Interviewer: The target is adrenal ferredoxin: MCSEDKITVHFINRDGEKLTAKGKIGDSLLDVVIENNLDIDGFGACEGTLACSTCHLIFEDHIYEKLDAITDEENDMLDLAYGLTDRSRLGCQICLTKSMENMTVRVPDAVADARQSVDVGKNS

The starting design is a 92-residue minibinder: SLREEARREFEELMAEMERVFAELMRRNAARLSERARAKADRVFEFQLRLRRERVEKMLDLSARRALKFIRKQREGARRALREMIERVIALQ

Modelled complex:
Amino acid sequence: MCSEDKITVHFINRDGEKLTAKGKIGDSLLDVVIENNLDIDGFGACEGTLACSTCHLIFEDHIYEKLDAITDEENDMLDLAYGLTDRSRLGCQICLTKSMENMTVRVPDAVADARQSVDVGKNS
Amino acid sequence: SLREEARREFEELMAEMERVFAELMRRNAARLSERARAKADRVFEFQLRLRRERVEKMLDLSARRALKFIRKQREGARRALREMIERVIALQ
């Protein structure tokens, strides 16, 4: 039962990279990123754009429906986020529970607005 | 020490953010409805509170990591506030 105080969480970074970390039950998802020194660009820090919603994460449906109700303060801030989905919350407001074991959260791609960057045949 | 340096830079960041926010709100006064202004104020206050909470926690773990975070915040703070206000204007 020792390891029951820690659970495993997977973060899908903006480039599709999967980052796996362990966190203590009761820690926020922001705490997990900080304590595990995860290299998620702009997470918990404003990268000069709409990343001021800073810890915006997209949850799986079955996890999302079990989360505590969003507060008005969180909702006000979340409203301004790019990449908002029906399953979006601020990770600094979400604390780990046992039911979150092995859950996957996605980092929104809020600043990928350069359509002519690398996804088109730019050499032509 | 690194801890003292981090606290100093954080206080400078907080002061700069308040100054920049006030300046941006003044510049955009004609573009902001009363409701939008109240929303921007609430979001700004919440963001300051979150940053304070995060820096405090990071300082408990590592002054080096806290300083790196504060400097990253400082690099983007003006742009982030500008974008937040433009977003509020766009959504009103």

How does it sit?

Designer: Its second and third helices face the target. Binder V43, F46 and L50 gather around target M77, while V88 and L91 cover target L80. Binder K39, R42, K57 and K72 form salt bridges with target D79, D76, D31 and E47, respectively. All structures and outcomes here are computed rather than measured, with binding changes reflecting how a structure prediction model rates each variant's interface. Each trial mutates the best binder so far, the parent.

Interviewer: The first trial is R87->L. That arginine rests on target L50, L80 and Y82 and hydrogen-bonds to the L80 backbone.

Designer: Predicted binding is essentially unchanged, so the parent stays. The pose shifts, leucine packs on target D76 and L80, and binder K39 trades target D79 for D76. The new contacts may offset the lost ones.

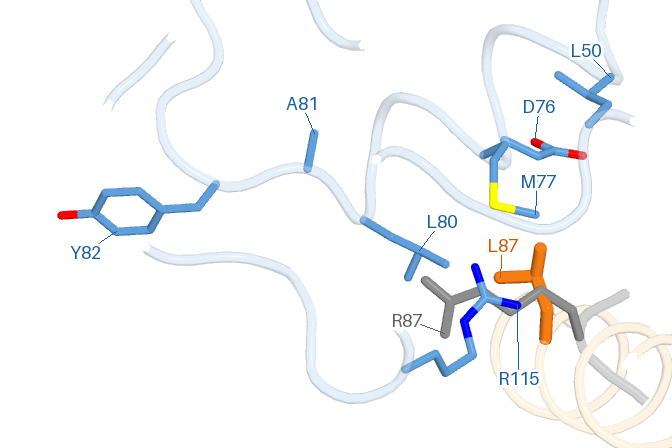
R87->L near target L80 and Y82, with the old side chain gray, the new one orange and target residues blue. Dashes in these pictures mark polar contacts in a single prediction; some don't hold up in repeat predictions, and the text doesn't count them.

Interviewer: Next come Q47->M and R54->Y. The glutamine touches target M77 and hydrogen-bonds to the C52 backbone; the arginine bonds to the target's G44 backbone.

Designer: This variant is expected to be a stronger binder and becomes the parent. Methionine lies against target L50, and tyrosine against target L30 and I34. Covering hydrophobic surface may help, though neither mutation is tested alone.

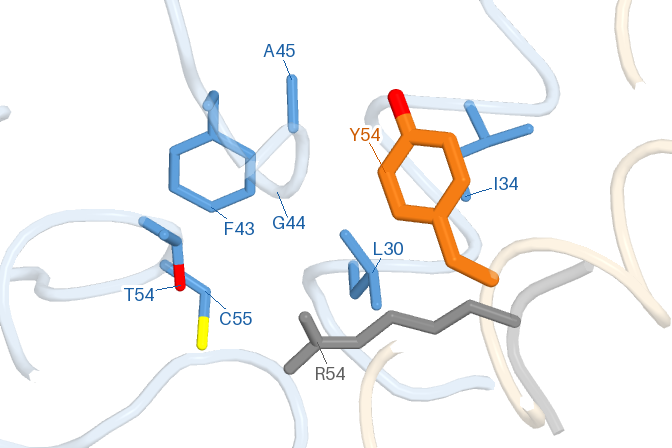
R54->Y near target L30, I34 and G44.

Interviewer: What about K72->R, where lysine leans on target E47?

Designer: It is a large predicted loss, leaving no reliable binding pose. The charge is preserved, so arginine's broader tip may fit this loop poorly.

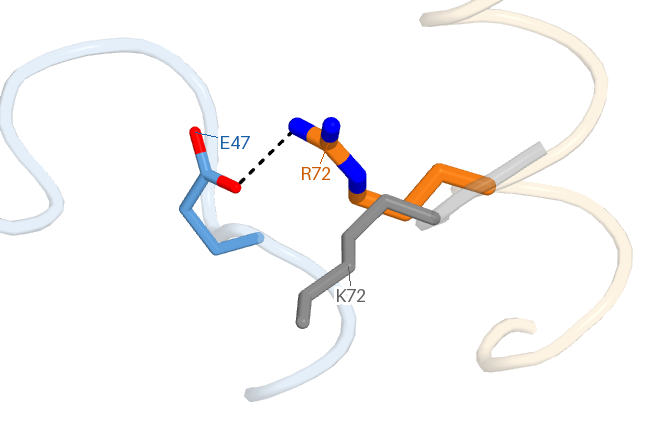
K72->R beside target E47.

Interviewer: And E53->Y, L81->K and L91->M together? Binder E53 grazes target C92, L81 has no steady target contact, and L91 packs on target L80.

Designer: The result is a far poorer predicted binder that cannot be placed confidently. Altered packing at the interface or within the binder could be responsible, but the three effects are inseparable.

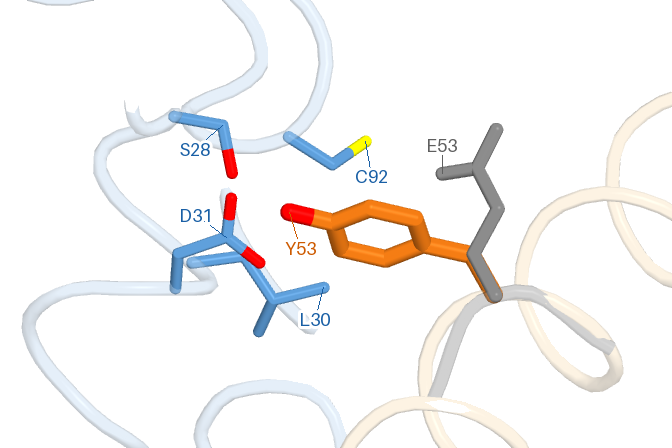
E53->Y near target D31 and C92, with the variant laid onto the parent's pose.

Interviewer: Now K39->F with A80->L. The lysine touches target D76 and pairs with D79; the alanine meets target L50.

Designer: These are predicted to diminish binding sharply, and the docking becomes uncertain. Phenylalanine cannot form the salt bridge, and leucine may crowd the alanine's space.

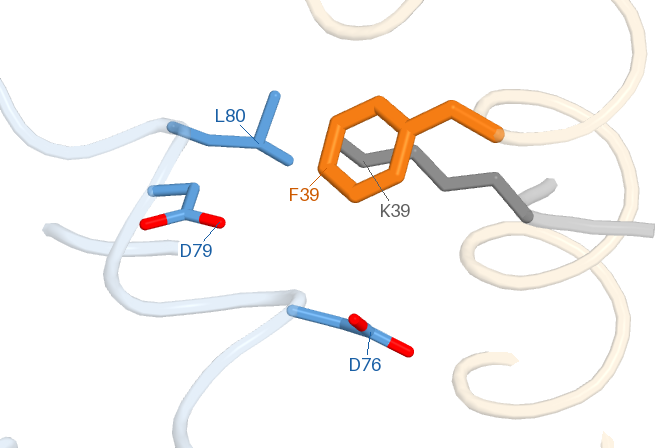
K39->F near target D76, D79 and L80.

Interviewer: R42 forms a salt bridge with target D76. How does R42->F fare?

Designer: It is expected to be a much weaker binder, with no dependable pose. This acidic stretch of the target probably needs a positive partner, which phenylalanine cannot supply.

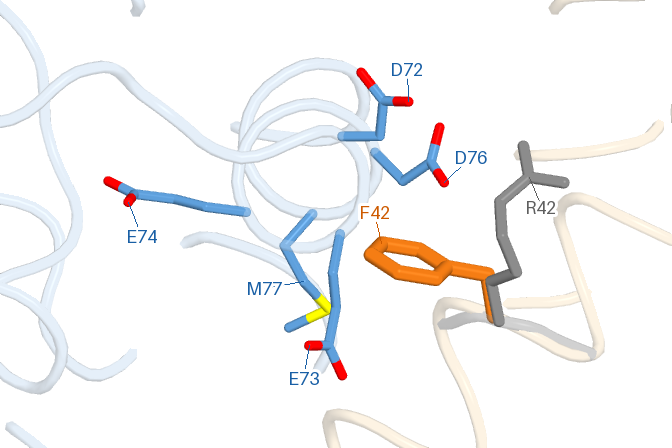
R42->F near target E73 and D76, with the variant superposed on the parent's pose.

Interviewer: Then R42->Y with R65->W? R42 has that same bridge, while R65 only brushes target I34 and N37.

Designer: The predicted loss is large, and no convincing complex emerges. That fits a need for charge at binder position 42, although tryptophan may contribute.

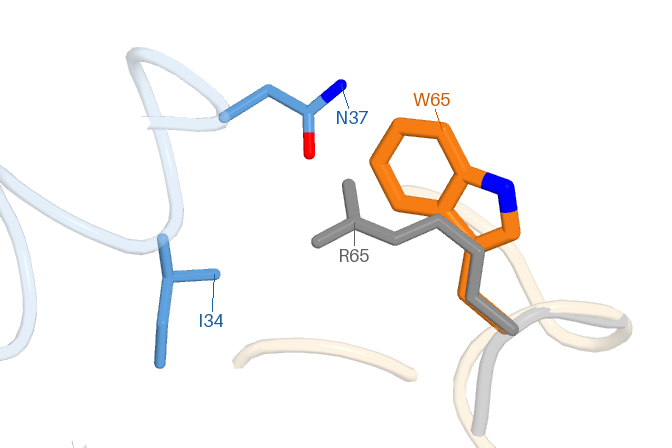
R65->W near target I34 and N37, with the variant laid onto the parent's pose.

Interviewer: R51->T changes an arginine lying against target L50.

Designer: It is predicted to boost binding and is carried forward. Threonine makes no steady target contact, but binder F46 gains packing on target E74, and R65 hydrogen-bonds to target N37. Removing a long, charged side chain beside a leucine may let the surfaces settle.

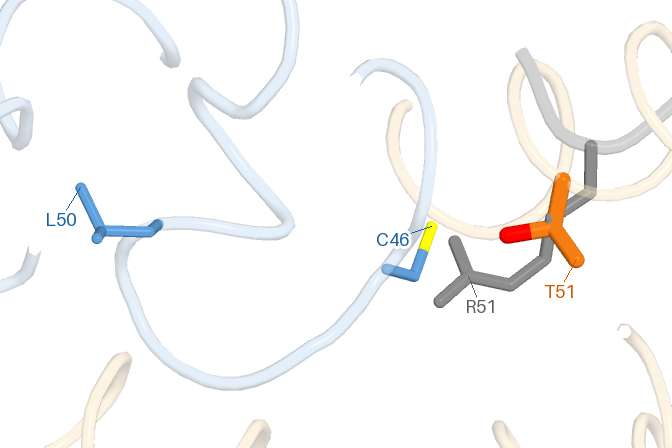
R51->T near target C46 and L50.

Interviewer: K72->R comes up on this parent, where the lysine both touches target E47 and forms a salt bridge with it.

Designer: It is a poorer predicted binder and is dropped. Arginine only skims target E47 and G48, while binder Q73 moves from target A45 to G48. Again, shape seems to matter more than charge.

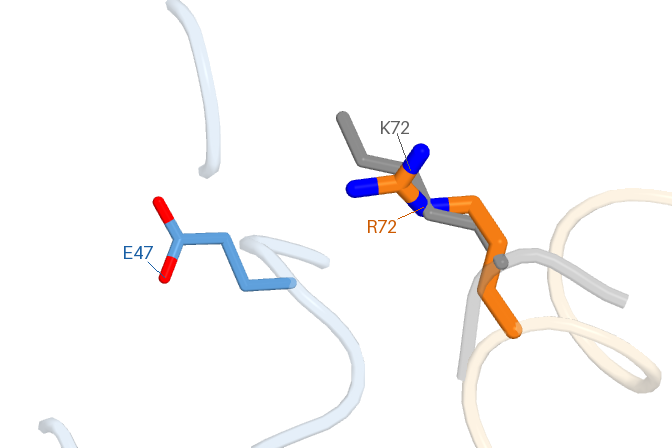
K72->R next to target E47.

Interviewer: What happens with L61->K? The leucine packs on target I34.

Designer: That gives a predicted gain and a new parent. Lysine forms a salt bridge with target E35. The pose also shifts, and binder Q73 hydrogen-bonds to the backbone of target G48 and L50, so the benefit may extend beyond the charge pair.

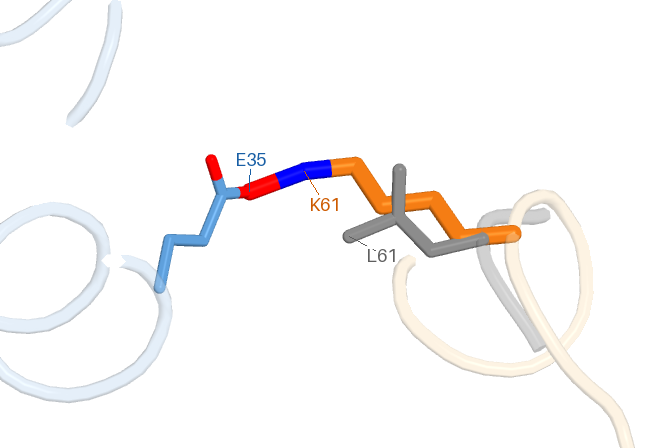
L61->K near target E35, with the old binder laid onto the new pose.

Interviewer: Next are K61->N and R87->Y. K61 holds target E35; R87 touches target L80 and Y82 and bonds to the L80 backbone.

Designer: Predicted binding falls steeply, with no trustworthy pose. Asparagine cannot keep the salt bridge, and tyrosine may suit the other site poorly. Either could be responsible.

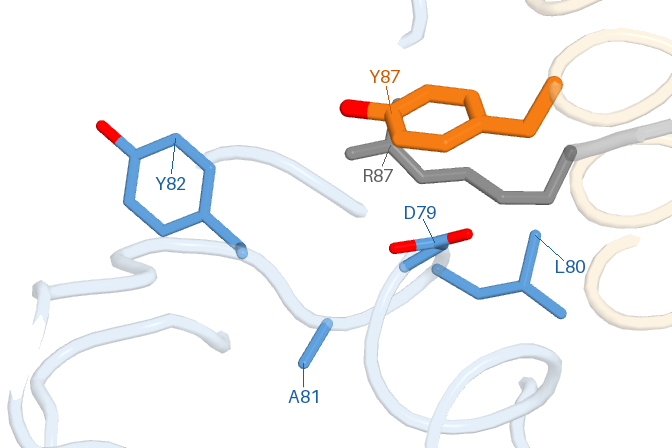
R87->Y near target L80 and Y82.

Interviewer: And K39->R alone, at the lysine touching target D76 and pairing with D79?

Designer: It is expected to be a far weaker binder, and its placement is unresolved. Since the charge remains, lysine's slimmer shape probably matters here.

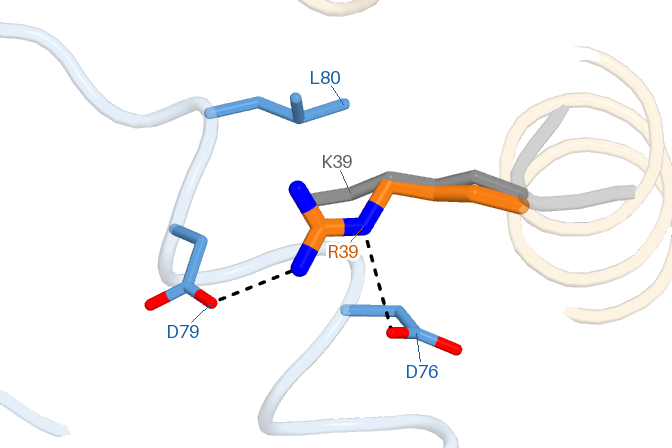
K39->R near target D76 and D79.

Interviewer: Take K39->N, F46->Q and L91->F. Besides K39's acidic contacts, these involve F46's packing on target E73, E74, M77 and Q93, and L91's on target L80.

Designer: Together they bring a large predicted loss and no clear docking arrangement. A charge and a broad aromatic contact disappear at once, so no single cause stands out.

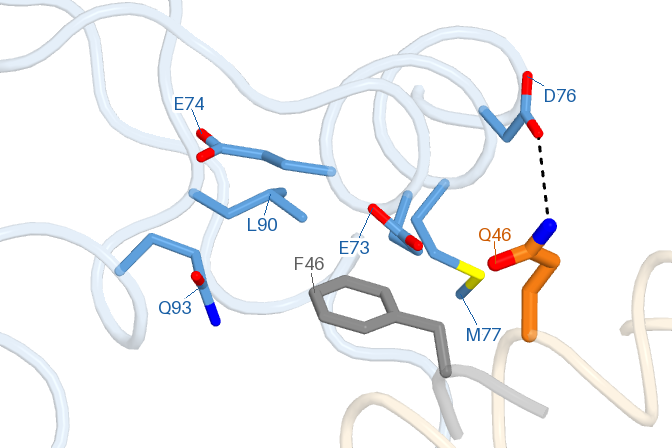
F46->Q near target E73, E74, M77 and Q93.

Interviewer: How about E45->Q, R49->K and Y54->R? E45 has no steady target contact, and R49 pairs with target E73. Y54 covers target L30, I34 and L50 and hydrogen-bonds to D31.

Designer: This is a better predicted binder, and all three are kept. Q45 stays off the target, K49 retains the bridge, and the restored R54 pairs with target D31. A more positive binder plausibly suits this acidic surface, and the tyrosine appears dispensable.

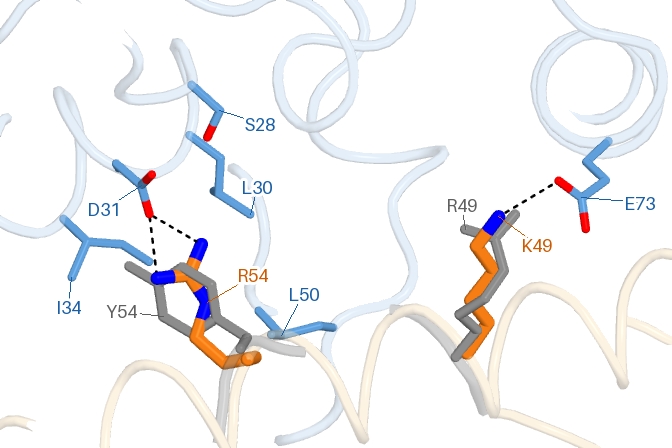
Y54->R and R49->K near target D31, I34 and E73.

Interviewer: Now K39->Q, A77->G and L91->V. K39 still meets target D76 and D79, A77 has no steady target contact, and L91 rests on target L80.

Designer: They are predicted to diminish binding. Glutamine just grazes target D76 and L80, glycine target L50, and valine target L80. The missing bridge and thinner packing are plausible causes, and glycine may loosen the helix.

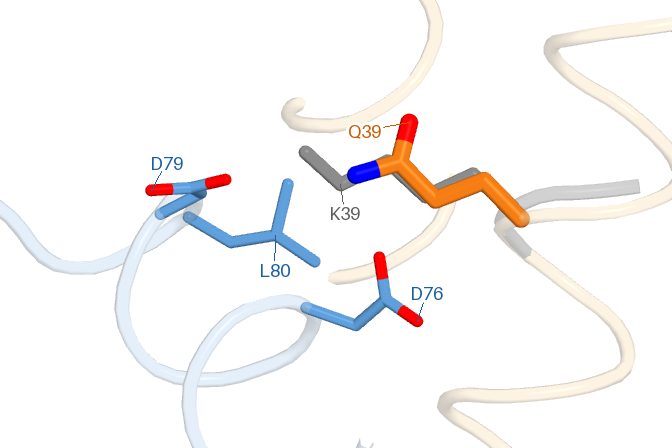
K39->Q near target D76, D79 and L80.

Interviewer: What of M58->E with G76->H? The methionine has no lasting target contact, and the glycine hardly reaches target E47.

Designer: The variant is expected to be a stronger binder and becomes the parent. Histidine packs on target G48, perhaps filling a gap. Glutamate sits near the like-charged target E35, so its contacts do not explain the gain.

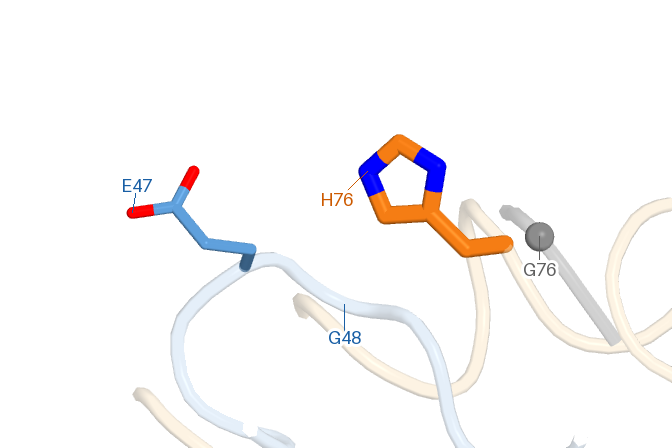
G76->H near target E47 and G48.

Interviewer: And K72->A? Here the lysine touches target C46 and E47 and hydrogen-bonds to the C46 backbone.

Designer: Predicted binding holds about level, and the parent stays. Alanine only brushes target T49. The lysine's contacts seem expendable here, suggesting that arginine's trouble is poor fit.

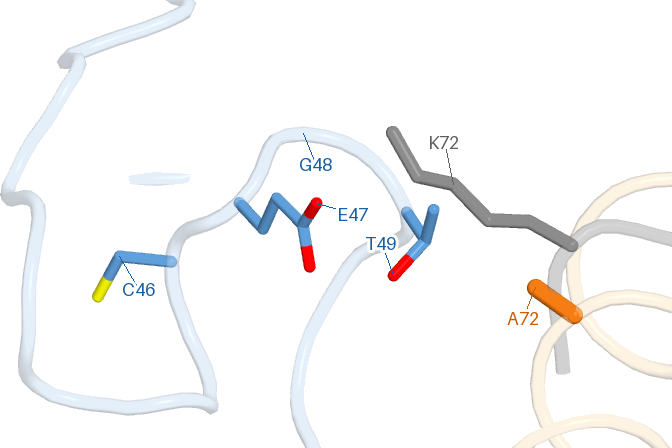
K72->A near target C46, E47 and T49.

Interviewer: Then F46->K with R87->M. F46 spans target E73, E74, M77 and Q93, while R87 holds target L80 and Y82.

Designer: That is a much poorer predicted binder, lacking a credible pose. Losing the ring over target M77 may outweigh any attraction to the nearby acids, though methionine also gives up R87's backbone hydrogen bond.

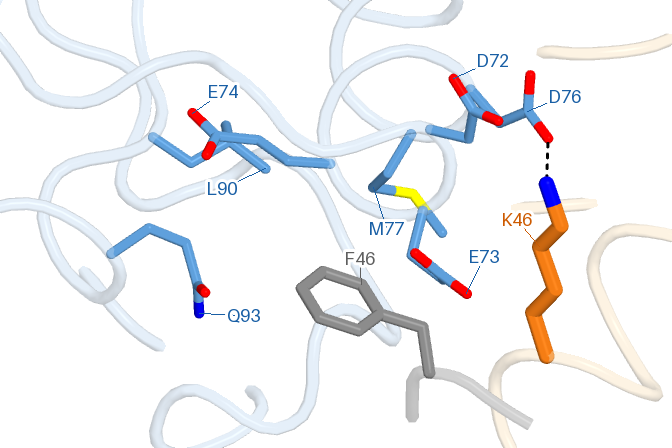
F46->K near target E73, E74 and M77.

Interviewer: Which design is best overall?

Designer: The one carrying E45->Q, Q47->M, R49->K, R51->T, M58->E, L61->K and G76->H. It has a confidently modelled interface and is expected to be a far stronger binder than the start: SLREEARREFEELMAEMERVFAELMRRNAARLSERARAKADRVFQFMLKLTRERVEKELDKSARRALKFIRKQREHARRALREMIERVIALQ

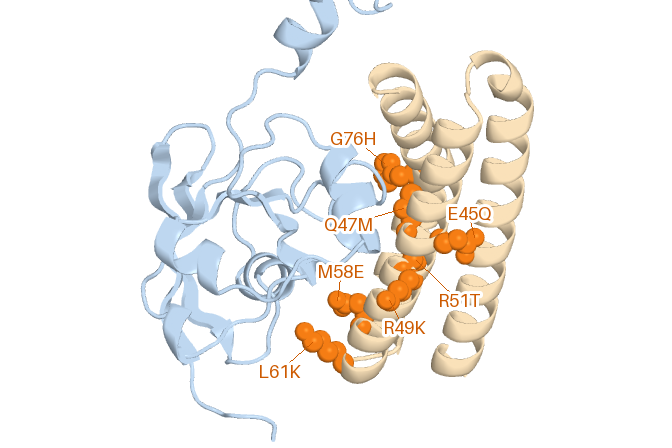
The final complex, with the target pale blue, the binder pale orange and side chains that differ from the start as orange spheres.

Interviewer: What does this target want from a binder?

Designer: The predictions favor a hydrophobic center bordered by positive charges. Binder V43, F46, M47 and L50 cover target M77, while V88 and L91 cover target L80. Around them, binder K39 pairs with target D79, R42 with D76, K49 with E73, R54 and K57 with D31, and K61 and R65 with E35. Binder Q73 and H76 meet the target loop around G48, and a small threonine suits binder position 51.

They argue against arginine at binder positions 39 and 72, and against aromatic rings at 42. F46 and L91 look worth keeping, although they change only alongside other mutations. Matching the target's charge helps only when the side chain also seems to fit.